Testing antibody edits against a symbiont Cas2

The target is the CRISPR-associated endoribonuclease Cas2 from the Bathymodiolus thermophilus thioautotrophic gill symbiont.

Target sequence: MKYYVFCFDIADNKVRYRVSRILLDYGDRVQGSVFELALKSHHDIAKILEKINKIINPMTDDVRYYYLSGESLRRSKNLQGERVKQTPAIIIV

Starting antibody Fv, HC and LC each numbered sequentially: VH: QVQLQESGPGLVQPSQSLSITCTVSGFSLDESSVHWVRQSPGKGLEWLGVISANVGENYNAAFISRLSISKDNSKSQVFFKMNSLQTNDTAIYFCVRDSSEDFIFDYWGQGTLVTVSA VL: DVLMTQTPLSLPVSLGDQASISCRSSQTLLLFDDVTLLEWYLQKPGQSPKLLIYKASNRFSGVPDRFSGSGSGTDFTLKISRVEAADLGVYYCFQSLHSPRTFGGGTKLEIK

A model of the two together, with the target as the first chain:
Amino acid sequence: MKYYVFCFDIADNKVRYRVSRILLDYGDRVQGSVFELALKSHHDIAKILEKINKIINPMTDDVRYYYLSGESLRRSKNLQGERVKQTPAIIIV
Amino acid sequence: QVQLQESGPGLVQPSQSLSITCTVSGFSLDESSVHWVRQSPGKGLEWLGVISANVGENYNAAFISRLSISKDNSKSQVFFKMNSLQTNDTAIYFCVRDSSEDFIFDYWGQGTLVTVSA
Amino acid sequence: DVLMTQTPLSLPVSLGDQASISCRSSQTLLLFDDVTLLEWYLQKPGQSPKLLIYKASNRFSGVPDRFSGSGSGTDFTLKISRVEAADLGVYYCFQSLHSPRTFGGGTKLEIK
Repeated sequence: MKYYVFCFDIADNKVRYRVSRILLDYGDRVQGSVFELALKSHHDIAKILEKINKIINPMTDDVRYYYLSGESLRRSKNLQGERVKQTPAIIIV
Repeated sequence: QVQLQESGPGLVQPSQSLSITCTVSGFSLDESSVHWVRQSPGKGLEWLGVISANVGENYNAAFISRLSISKDNSKSQVFFKMNSLQTNDTAIYFCVRDSSEDFIFDYWGQGTLVTVSA
Repeated sequence: DVLMTQTPLSLPVSLGDQASISCRSSQTLLLFDDVTLLEWYLQKPGQSPKLLIYKASNRFSGVPDRFSGSGSGTDFTLKISRVEAADLGVYYCFQSLHSPRTFGGGTKLEIK
């Protein structure tokens, strides 16, 4: 699995709803506009971005993503010390 | 007319694998996501996972170690495979369409009963 | 996992009565502002579930206006203003904000 953090600032409510629902198929919302995704491959990120680009307004909207792997994945935690959502059998290294 | 139909083995022995085929018509798997939901007396309705129209799969974390979902767009089929079945996996398994506009479960298959017994 | 608690488990009614079914979630279902990811489904005997209400209060296409959903945050209600025979079955609430997506335990609407 490939783990990503998506963040966005989207002005229109209908666009924000659609982007949120697209991302919820691949992961969890962890804050208002912050999502943690688990994808099968890095090629899937391009498909997600293509879907999002078709519906956002680039003059008002911004969508960013950060890939987490290796040490970055292990060191990324919330205030309770919990890691990015992972299956125990796959992620325990 | 949108339809989904599950086809499964009916009876499975413990520790074996379950394979279910969902055949869809009236829509393209390129346009809509398909979800899997099961219904059992012990746990009621459980969401198991989704295969996206264009992108990939997401699974309920409780099942991710033993569940895989795939599809063949040209055959209009979605494939559900779950390994290491136990008796508490006895359930009716549904494939369900996620509408592209409202992201709701607007069409359900009739379900297929899978019984896990020794 | 987000726990979805429905009350009552069984709701006996006479035809023509008003019925009210409660669903409580262990976490807020608010995505943002006025968008709440809470749905209601009806499963009739021998059938698959069918959608009634989405976004807590929106009736799905073809659903009679005697069905209404309300609530916000963690407390939700489905009301049926005049129960008909076609309304009998098991009602489920469902949340799609938190992973895994979870259903309530169901409320059986039955005669008597």

Every structure and every change in binding described here is computed by a model that judges predicted interfaces; nothing has been measured.

1. Is the F to P mutant at position 103 of the HC a weaker or stronger partner for the target than the reference, here the starting design? Prediction: apparently neither, so the reference stays. In CDR-H3, F103 rests against the target's R18, R21 and I22, and its backbone hydrogen-bonds to R21. P103 has no lasting contact. However, HC D98 and E101 gain salt bridges with R21 and R18, which may offset the loss.

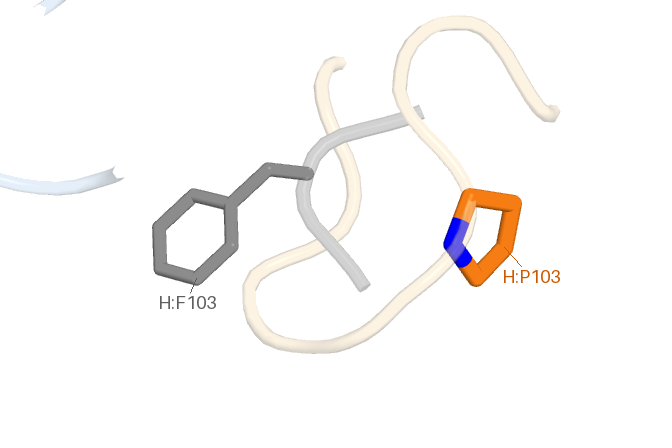
F to P at position 103 of the HC, with the old side chain gray, the new one orange and target residues blue in close-ups, though none is near enough to be drawn here; the old binder is laid onto the new pose. Here and below, any dashes link polar atoms that lie close in one sampled model; some don't hold up in repeat predictions, and the text doesn't count them.

2. Would swapping the reference for the L to F mutant at position 31 of the LC improve our hit against the target? Prediction: no, a setback, and the reference is kept. L31, in CDR-L1, lies against the target's S20 and R29, and its backbone hydrogen-bonds to R29. The model cannot place F31 reliably, so the contacts don't explain the drop.

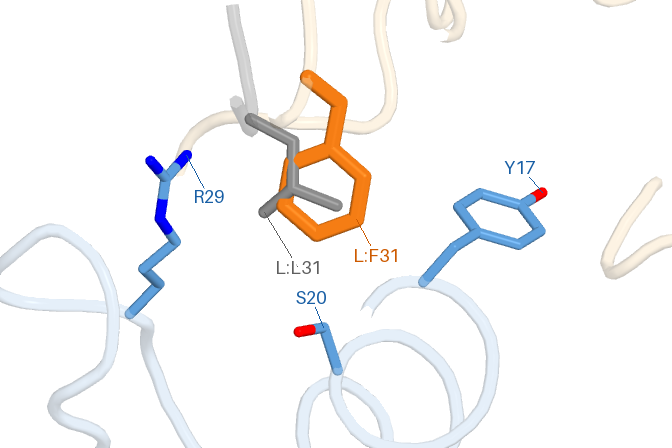
L to F at position 31 of the LC, near the target's Y17, S20 and R29.

3. Might a mutant with two LC edits, F to N at position 32 and V to W at position 35, be expected to bind the target more poorly? Prediction: yes, poorer binding is expected, and the reference is unchanged. Both residues sit in CDR-L1, where F32 touches the target's R16 and Y17 and V35 touches Y17. Neither replacement gets a trustworthy position, and the trial can't say which edit does the harm.

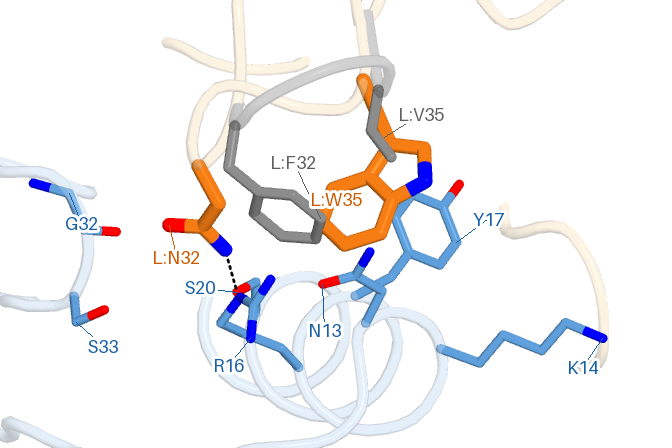
F to N at position 32 and V to W at position 35 of the LC, near the target's N13, K14, R16, Y17, S20, G32 and S33.

4. Is N to I at position 54 of the HC likely to strengthen binding? Prediction: yes, very likely, and by a large margin; this mutant becomes the reference. In CDR-H2, N54 only grazes the target's K47 and K51. I54 settles against I22, K47, I48 and K51, and neighboring V55 gains a backbone hydrogen bond to Y26. A nonpolar side chain probably suits I22 and I48 better than a polar one.

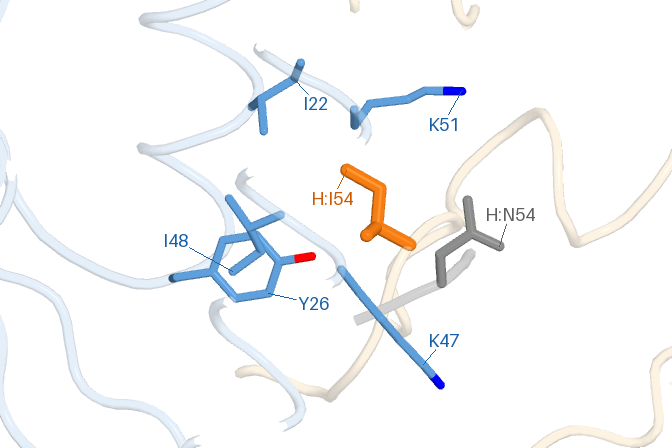
N to I at position 54 of the HC, near the target's I22, Y26, K47, I48 and K51.

5. Is the mutant with I to L at position 54 and F to Y at position 103, both in the HC, a weaker or stronger partner for the target? Prediction: weaker, it appears, so the reference stays. L54 keeps only K51 of the four target residues that I54 touches. Y103 keeps R18, R21 and the backbone hydrogen bond to R21, but loses I22. Lost nonpolar contact may be the reason, though the two edits can't be separated.

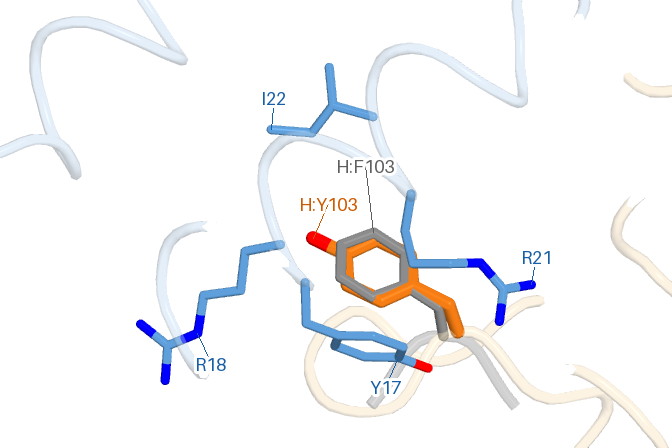
F to Y at position 103 of the HC, near the target's Y17, R18, R21 and I22.

6. Would swapping the reference for a mutant with E to D at position 57 and N to R at position 58, both in the HC, improve our hit against the target? Prediction: yes, an improvement, and the pair is carried forward. D57 keeps the salt bridge that E57 makes with the target's K40. N58 merely skims D25, whereas R58 forms a salt bridge with D28, hydrogen-bonds to the backbone of L24 and G27, and lies against Y26 and G27. R58's new contacts may account for the gain, but neither edit is tested alone.

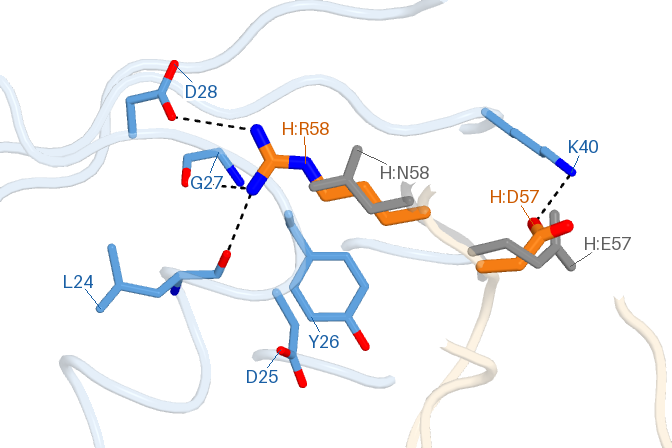
N to R at position 58 and E to D at position 57 of the HC, near the target's L24, D25, Y26, G27, D28 and K40.

7. Might the F to K mutant at position 103 of the HC be expected to bind the target more poorly? Prediction: yes, poorer binding is expected, and the reference holds. K103 still touches R21 and keeps the backbone hydrogen bond there, and it gains a salt bridge with the target's D25. It gives up F103's contacts with R18 and I22, while HC I54 also loses I22. Placing a positive charge near R18 and R21 is a plausible cost.

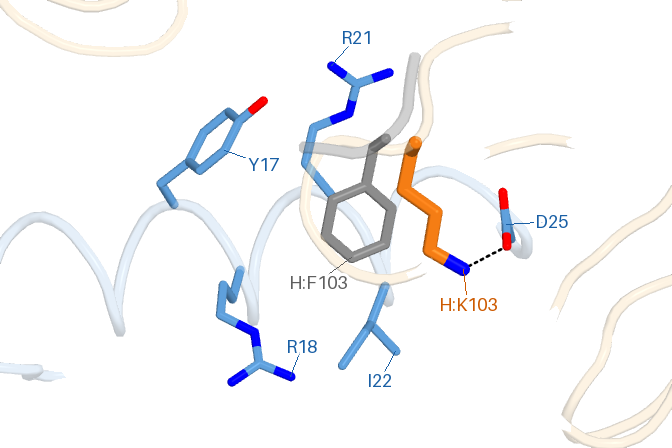
F to K at position 103 of the HC, near the target's Y17, R18, R21, I22 and D25.

8. Is K to I at position 55 of the LC likely to strengthen binding? Prediction: no, probably neutral, so the reference remains. Both K55 and I55, in CDR-L2, lie against the target's Y17, which may be why little changes. Elsewhere, LC F32 picks up N13, while HC I54 loses I22 and LC L31 loses Y17 and R29.

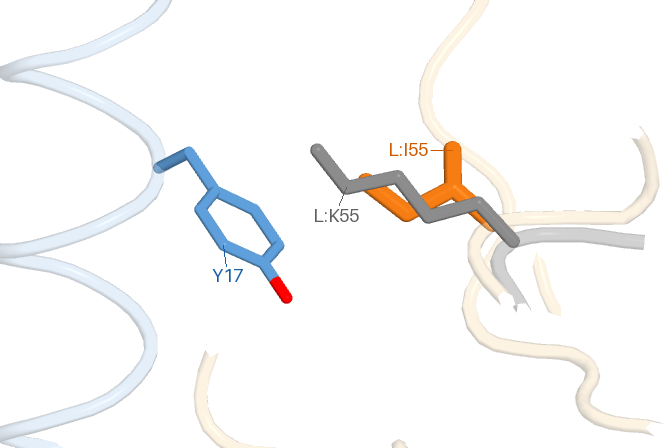
K to I at position 55 of the LC, near the target's Y17.

9. Is the mutant with S to G at position 52 of the HC and S to H at position 99 of the LC a weaker or stronger partner for the target? Prediction: weaker, it appears, and the reference is retained. HC S52 hydrogen-bonds to the target's Y26; G52, with no side chain to offer, only brushes it. In CDR-L3, S99 lightly meets D28 and K85, and H99 keeps just a faint contact with D28. The lost hydrogen bond may matter, but the edits come as a pair.

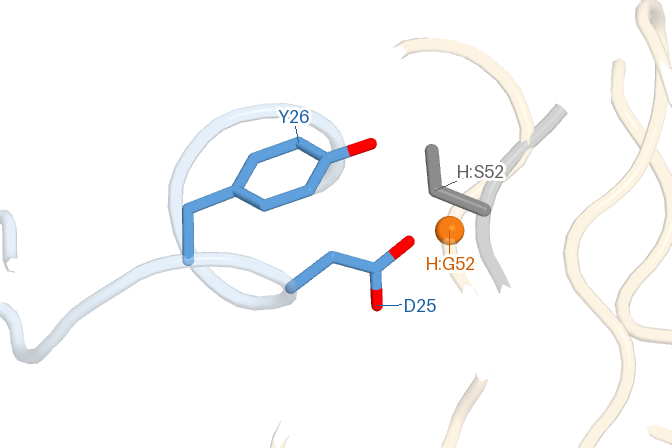
S to G at position 52 of the HC, near the target's D25 and Y26.

10. Would swapping the reference for the S to W mutant at position 99 of the LC improve our hit against the target? Prediction: no, a large setback, so the reference stands. W99 actually gains contacts, lying against the target's L24 and D25 and hydrogen-bonding to the backbone of L24 and G27. Meanwhile HC I54 loses I22, HC R58 loses its hydrogen bond to L24's backbone, and LC L31 loses Y17. Tryptophan is far larger than serine, so it may be displacing better contacts.

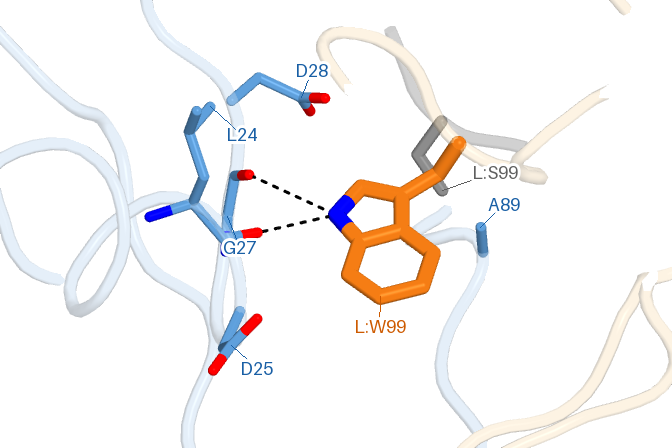
S to W at position 99 of the LC, near the target's L24, D25, G27, D28 and A89.

11. Might the F to Q mutant at position 103 of the HC be expected to bind the target more poorly? Prediction: yes, much poorer binding is expected, and the reference doesn't change. Q103 hydrogen-bonds to the target's D25 and to the backbone of I22, and keeps its own backbone bond to R21. It loses F103's contact with R18 and its packing against I22, while HC I54 and V55 lose contacts too. Polar bonds don't seem to repay the loss of a nonpolar aromatic ring here.

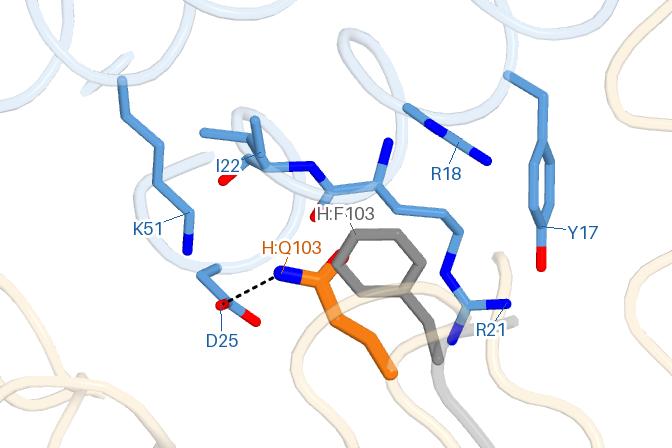
F to Q at position 103 of the HC, near the target's Y17, R18, R21, I22, D25 and K51.

12. Is the combination of I to R at position 54 of the HC and F to I at position 32 of the LC likely to strengthen binding? Prediction: no, it probably weakens it greatly, and the reference is kept. I54 sits among the target's I22, K47, I48 and K51, and F32 against R16 and Y17. Neither new side chain is placed dependably. An arginine near two lysines risks charge repulsion, but the trial doesn't isolate that edit.

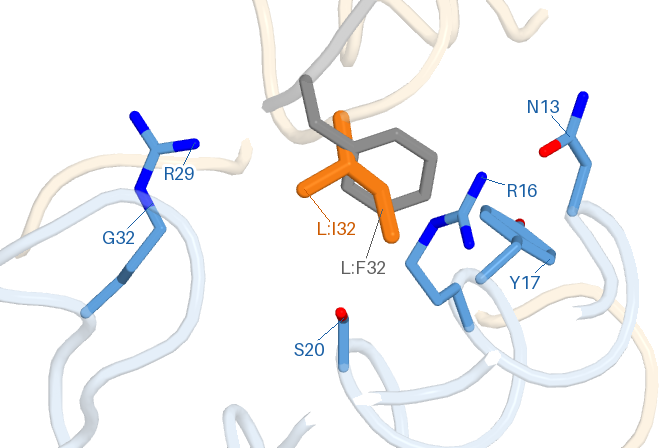
F to I at position 32 of the LC, near the target's N13, R16, Y17, S20, R29 and G32.

13. Is the S to I mutant at position 96 of the LC a weaker or stronger partner for the target? Prediction: weaker, it appears, so the reference stays. S96, in CDR-L3, hydrogen-bonds to the target's R21. I96 has only slight contact with R21 and L24, and its nonpolar side chain can't replace that bond, a likely reason for the drop. HC I54 also loses I22, and HC D102 loses its backbone bond to Y17.

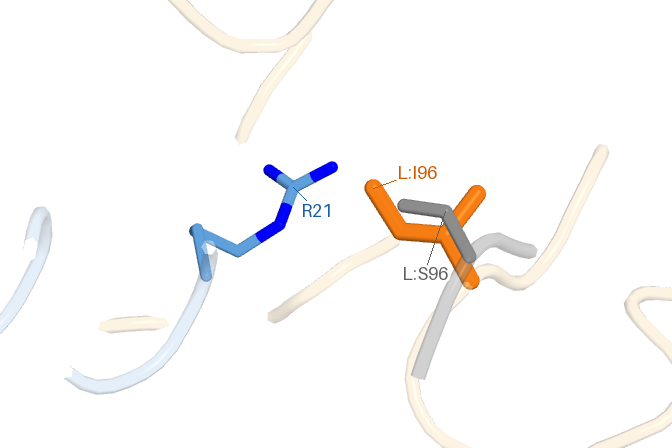
S to I at position 96 of the LC, near the target's R21.

14. Would swapping the reference for the S to I mutant at position 52 of the HC improve our hit against the target? Prediction: yes, an improvement, and this mutant is the new reference. I52 gives up the hydrogen bond to the target's Y26 but lies against both Y26 and D25. Greater nonpolar contact with the tyrosine may explain the gain. Nearby, HC R58 exchanges its hydrogen bonds to the backbone of L24 and G27 for one to the backbone of A38.

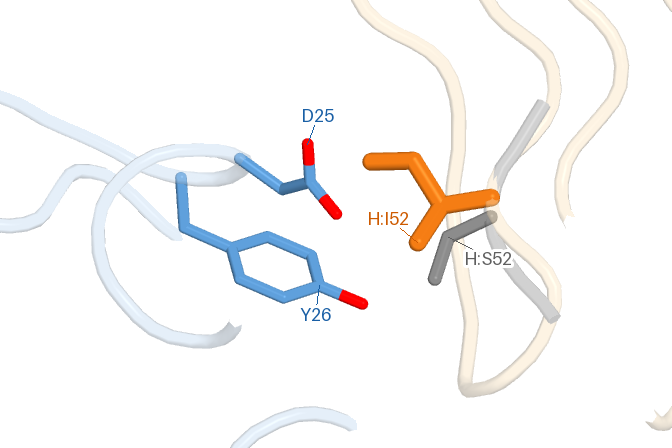
S to I at position 52 of the HC, near the target's D25 and Y26.

15. Might the mutant with Y to N at position 59 of the HC and L to N at position 31 of the LC be expected to bind the target more poorly? Prediction: yes, much poorer binding is expected, and the reference is unchanged. HC Y59 has no lasting target contact to lose. LC L31 touches the target's Y17, S20 and R29, with a backbone hydrogen bond to R29. Both asparagines are placed without confidence, so the contacts can't settle the cause.

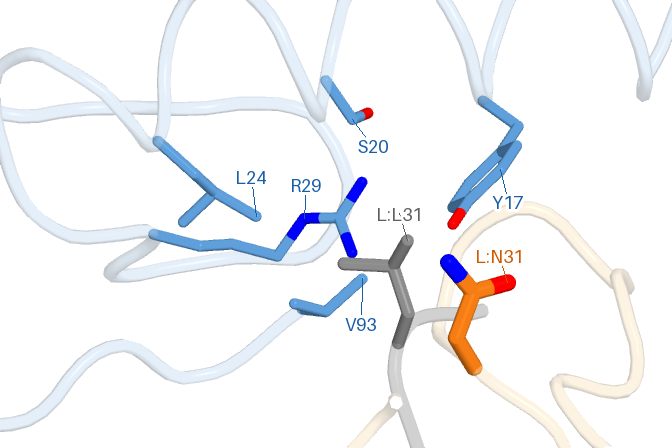
L to N at position 31 of the LC, near the target's Y17, S20, L24, R29 and V93.

16. Is the pairing of I to F at position 54 and Y to M at position 59, both in the HC, likely to strengthen binding? Prediction: no, it probably weakens it, so the reference stays. F54 keeps the target's I22 and K51 but loses K47 and I48. Position 59 lacks a stable target contact either way. The ring may suit this spot less well than isoleucine's compact side chain, though the edits aren't separated.

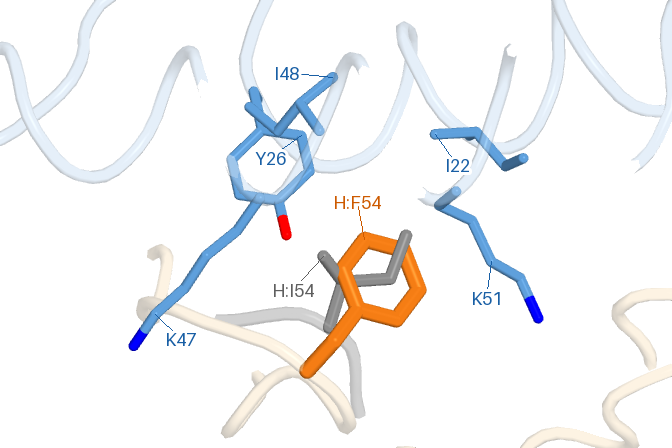
I to F at position 54 of the HC, near the target's I22, Y26, K47, I48 and K51.

17. Is the mutant with S to Y at position 33 and I to S at position 54, both in the HC, a weaker or stronger partner for the target? Prediction: much weaker, it appears, and the reference is kept. S33, in CDR-H1, just reaches the target's D25, while I54 makes broad contact with I22, K47, I48 and K51. The model is unsure where both new side chains go. Serine is too small and polar to offer isoleucine's nonpolar surface, but the blame can't be assigned to one edit.

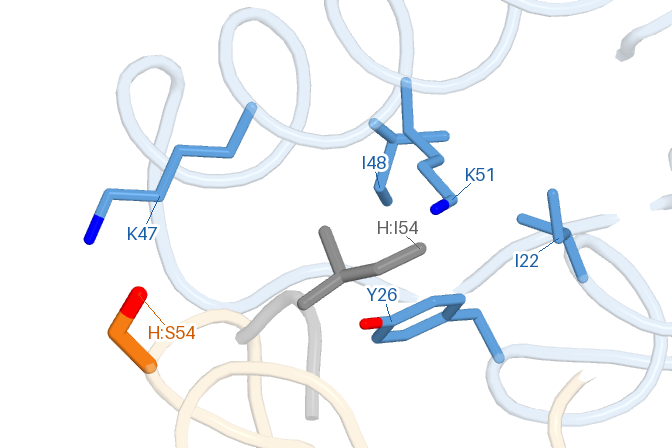
I to S at position 54 of the HC, near the target's I22, Y26, K47, I48 and K51, with the mutant laid onto the earlier design's pose.

The best design overall is the mutant from trial 14. It carries S to I at position 52, N to I at 54, E to D at 57 and N to R at 58, all in the HC, and is predicted to bind far better than the starting design.

Final design: VH: QVQLQESGPGLVQPSQSLSITCTVSGFSLDESSVHWVRQSPGKGLEWLGVIIAIVGDRYNAAFISRLSISKDNSKSQVFFKMNSLQTNDTAIYFCVRDSSEDFIFDYWGQGTLVTVSA VL: DVLMTQTPLSLPVSLGDQASISCRSSQTLLLFDDVTLLEWYLQKPGQSPKLLIYKASNRFSGVPDRFSGSGSGTDFTLKISRVEAADLGVYYCFQSLHSPRTFGGGTKLEIK

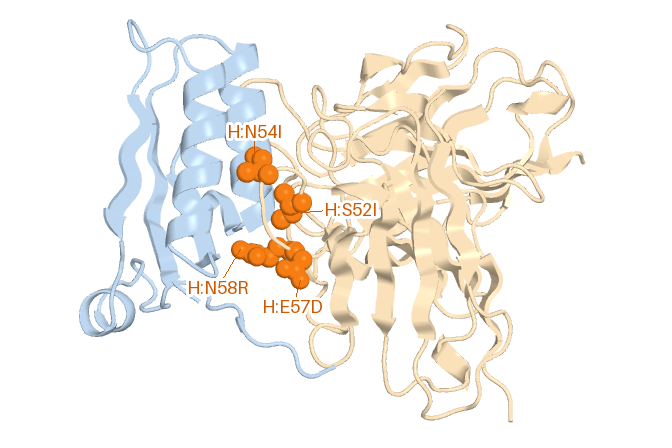
The whole final complex, with the target pale blue, the binder pale orange and the side chains that differ from the start shown as orange spheres.

What does this target want from a binder? The predictions favor a nonpolar CDR-H2 that also carries charge at its edge. At HC position 54, isoleucine is the clear preference, meeting I22 and I48 between K47 and K51. Leucine, phenylalanine, arginine and serine all appear in weaker mutants, but always beside another edit. At HC position 52, isoleucine against Y26 is favored over serine. An acid at 57 can pair with K40, and arginine at 58 can reach Y26 and nearby backbone, though those two edits are only tested together.

HC position 103 favors a nonpolar aromatic, phenylalanine, beside R18, R21 and I22. Lysine and glutamine are predicted to do worse there; proline looks neutral, but only in the starting design, and tyrosine is never tested alone.

On the LC, the predictions favor keeping L31 and a small, polar S96 that can bond to R21. S99 is best left small, since tryptophan looks very costly. F32 and V35 touch Y17 and are worth keeping, although their edits are never isolated. Position 55 is more tolerant, accepting lysine or isoleucine against Y17. The main things to avoid are polar or charged replacements for the nonpolar contacts at HC 54 and 103, and the assumption that more contacts always mean better binding.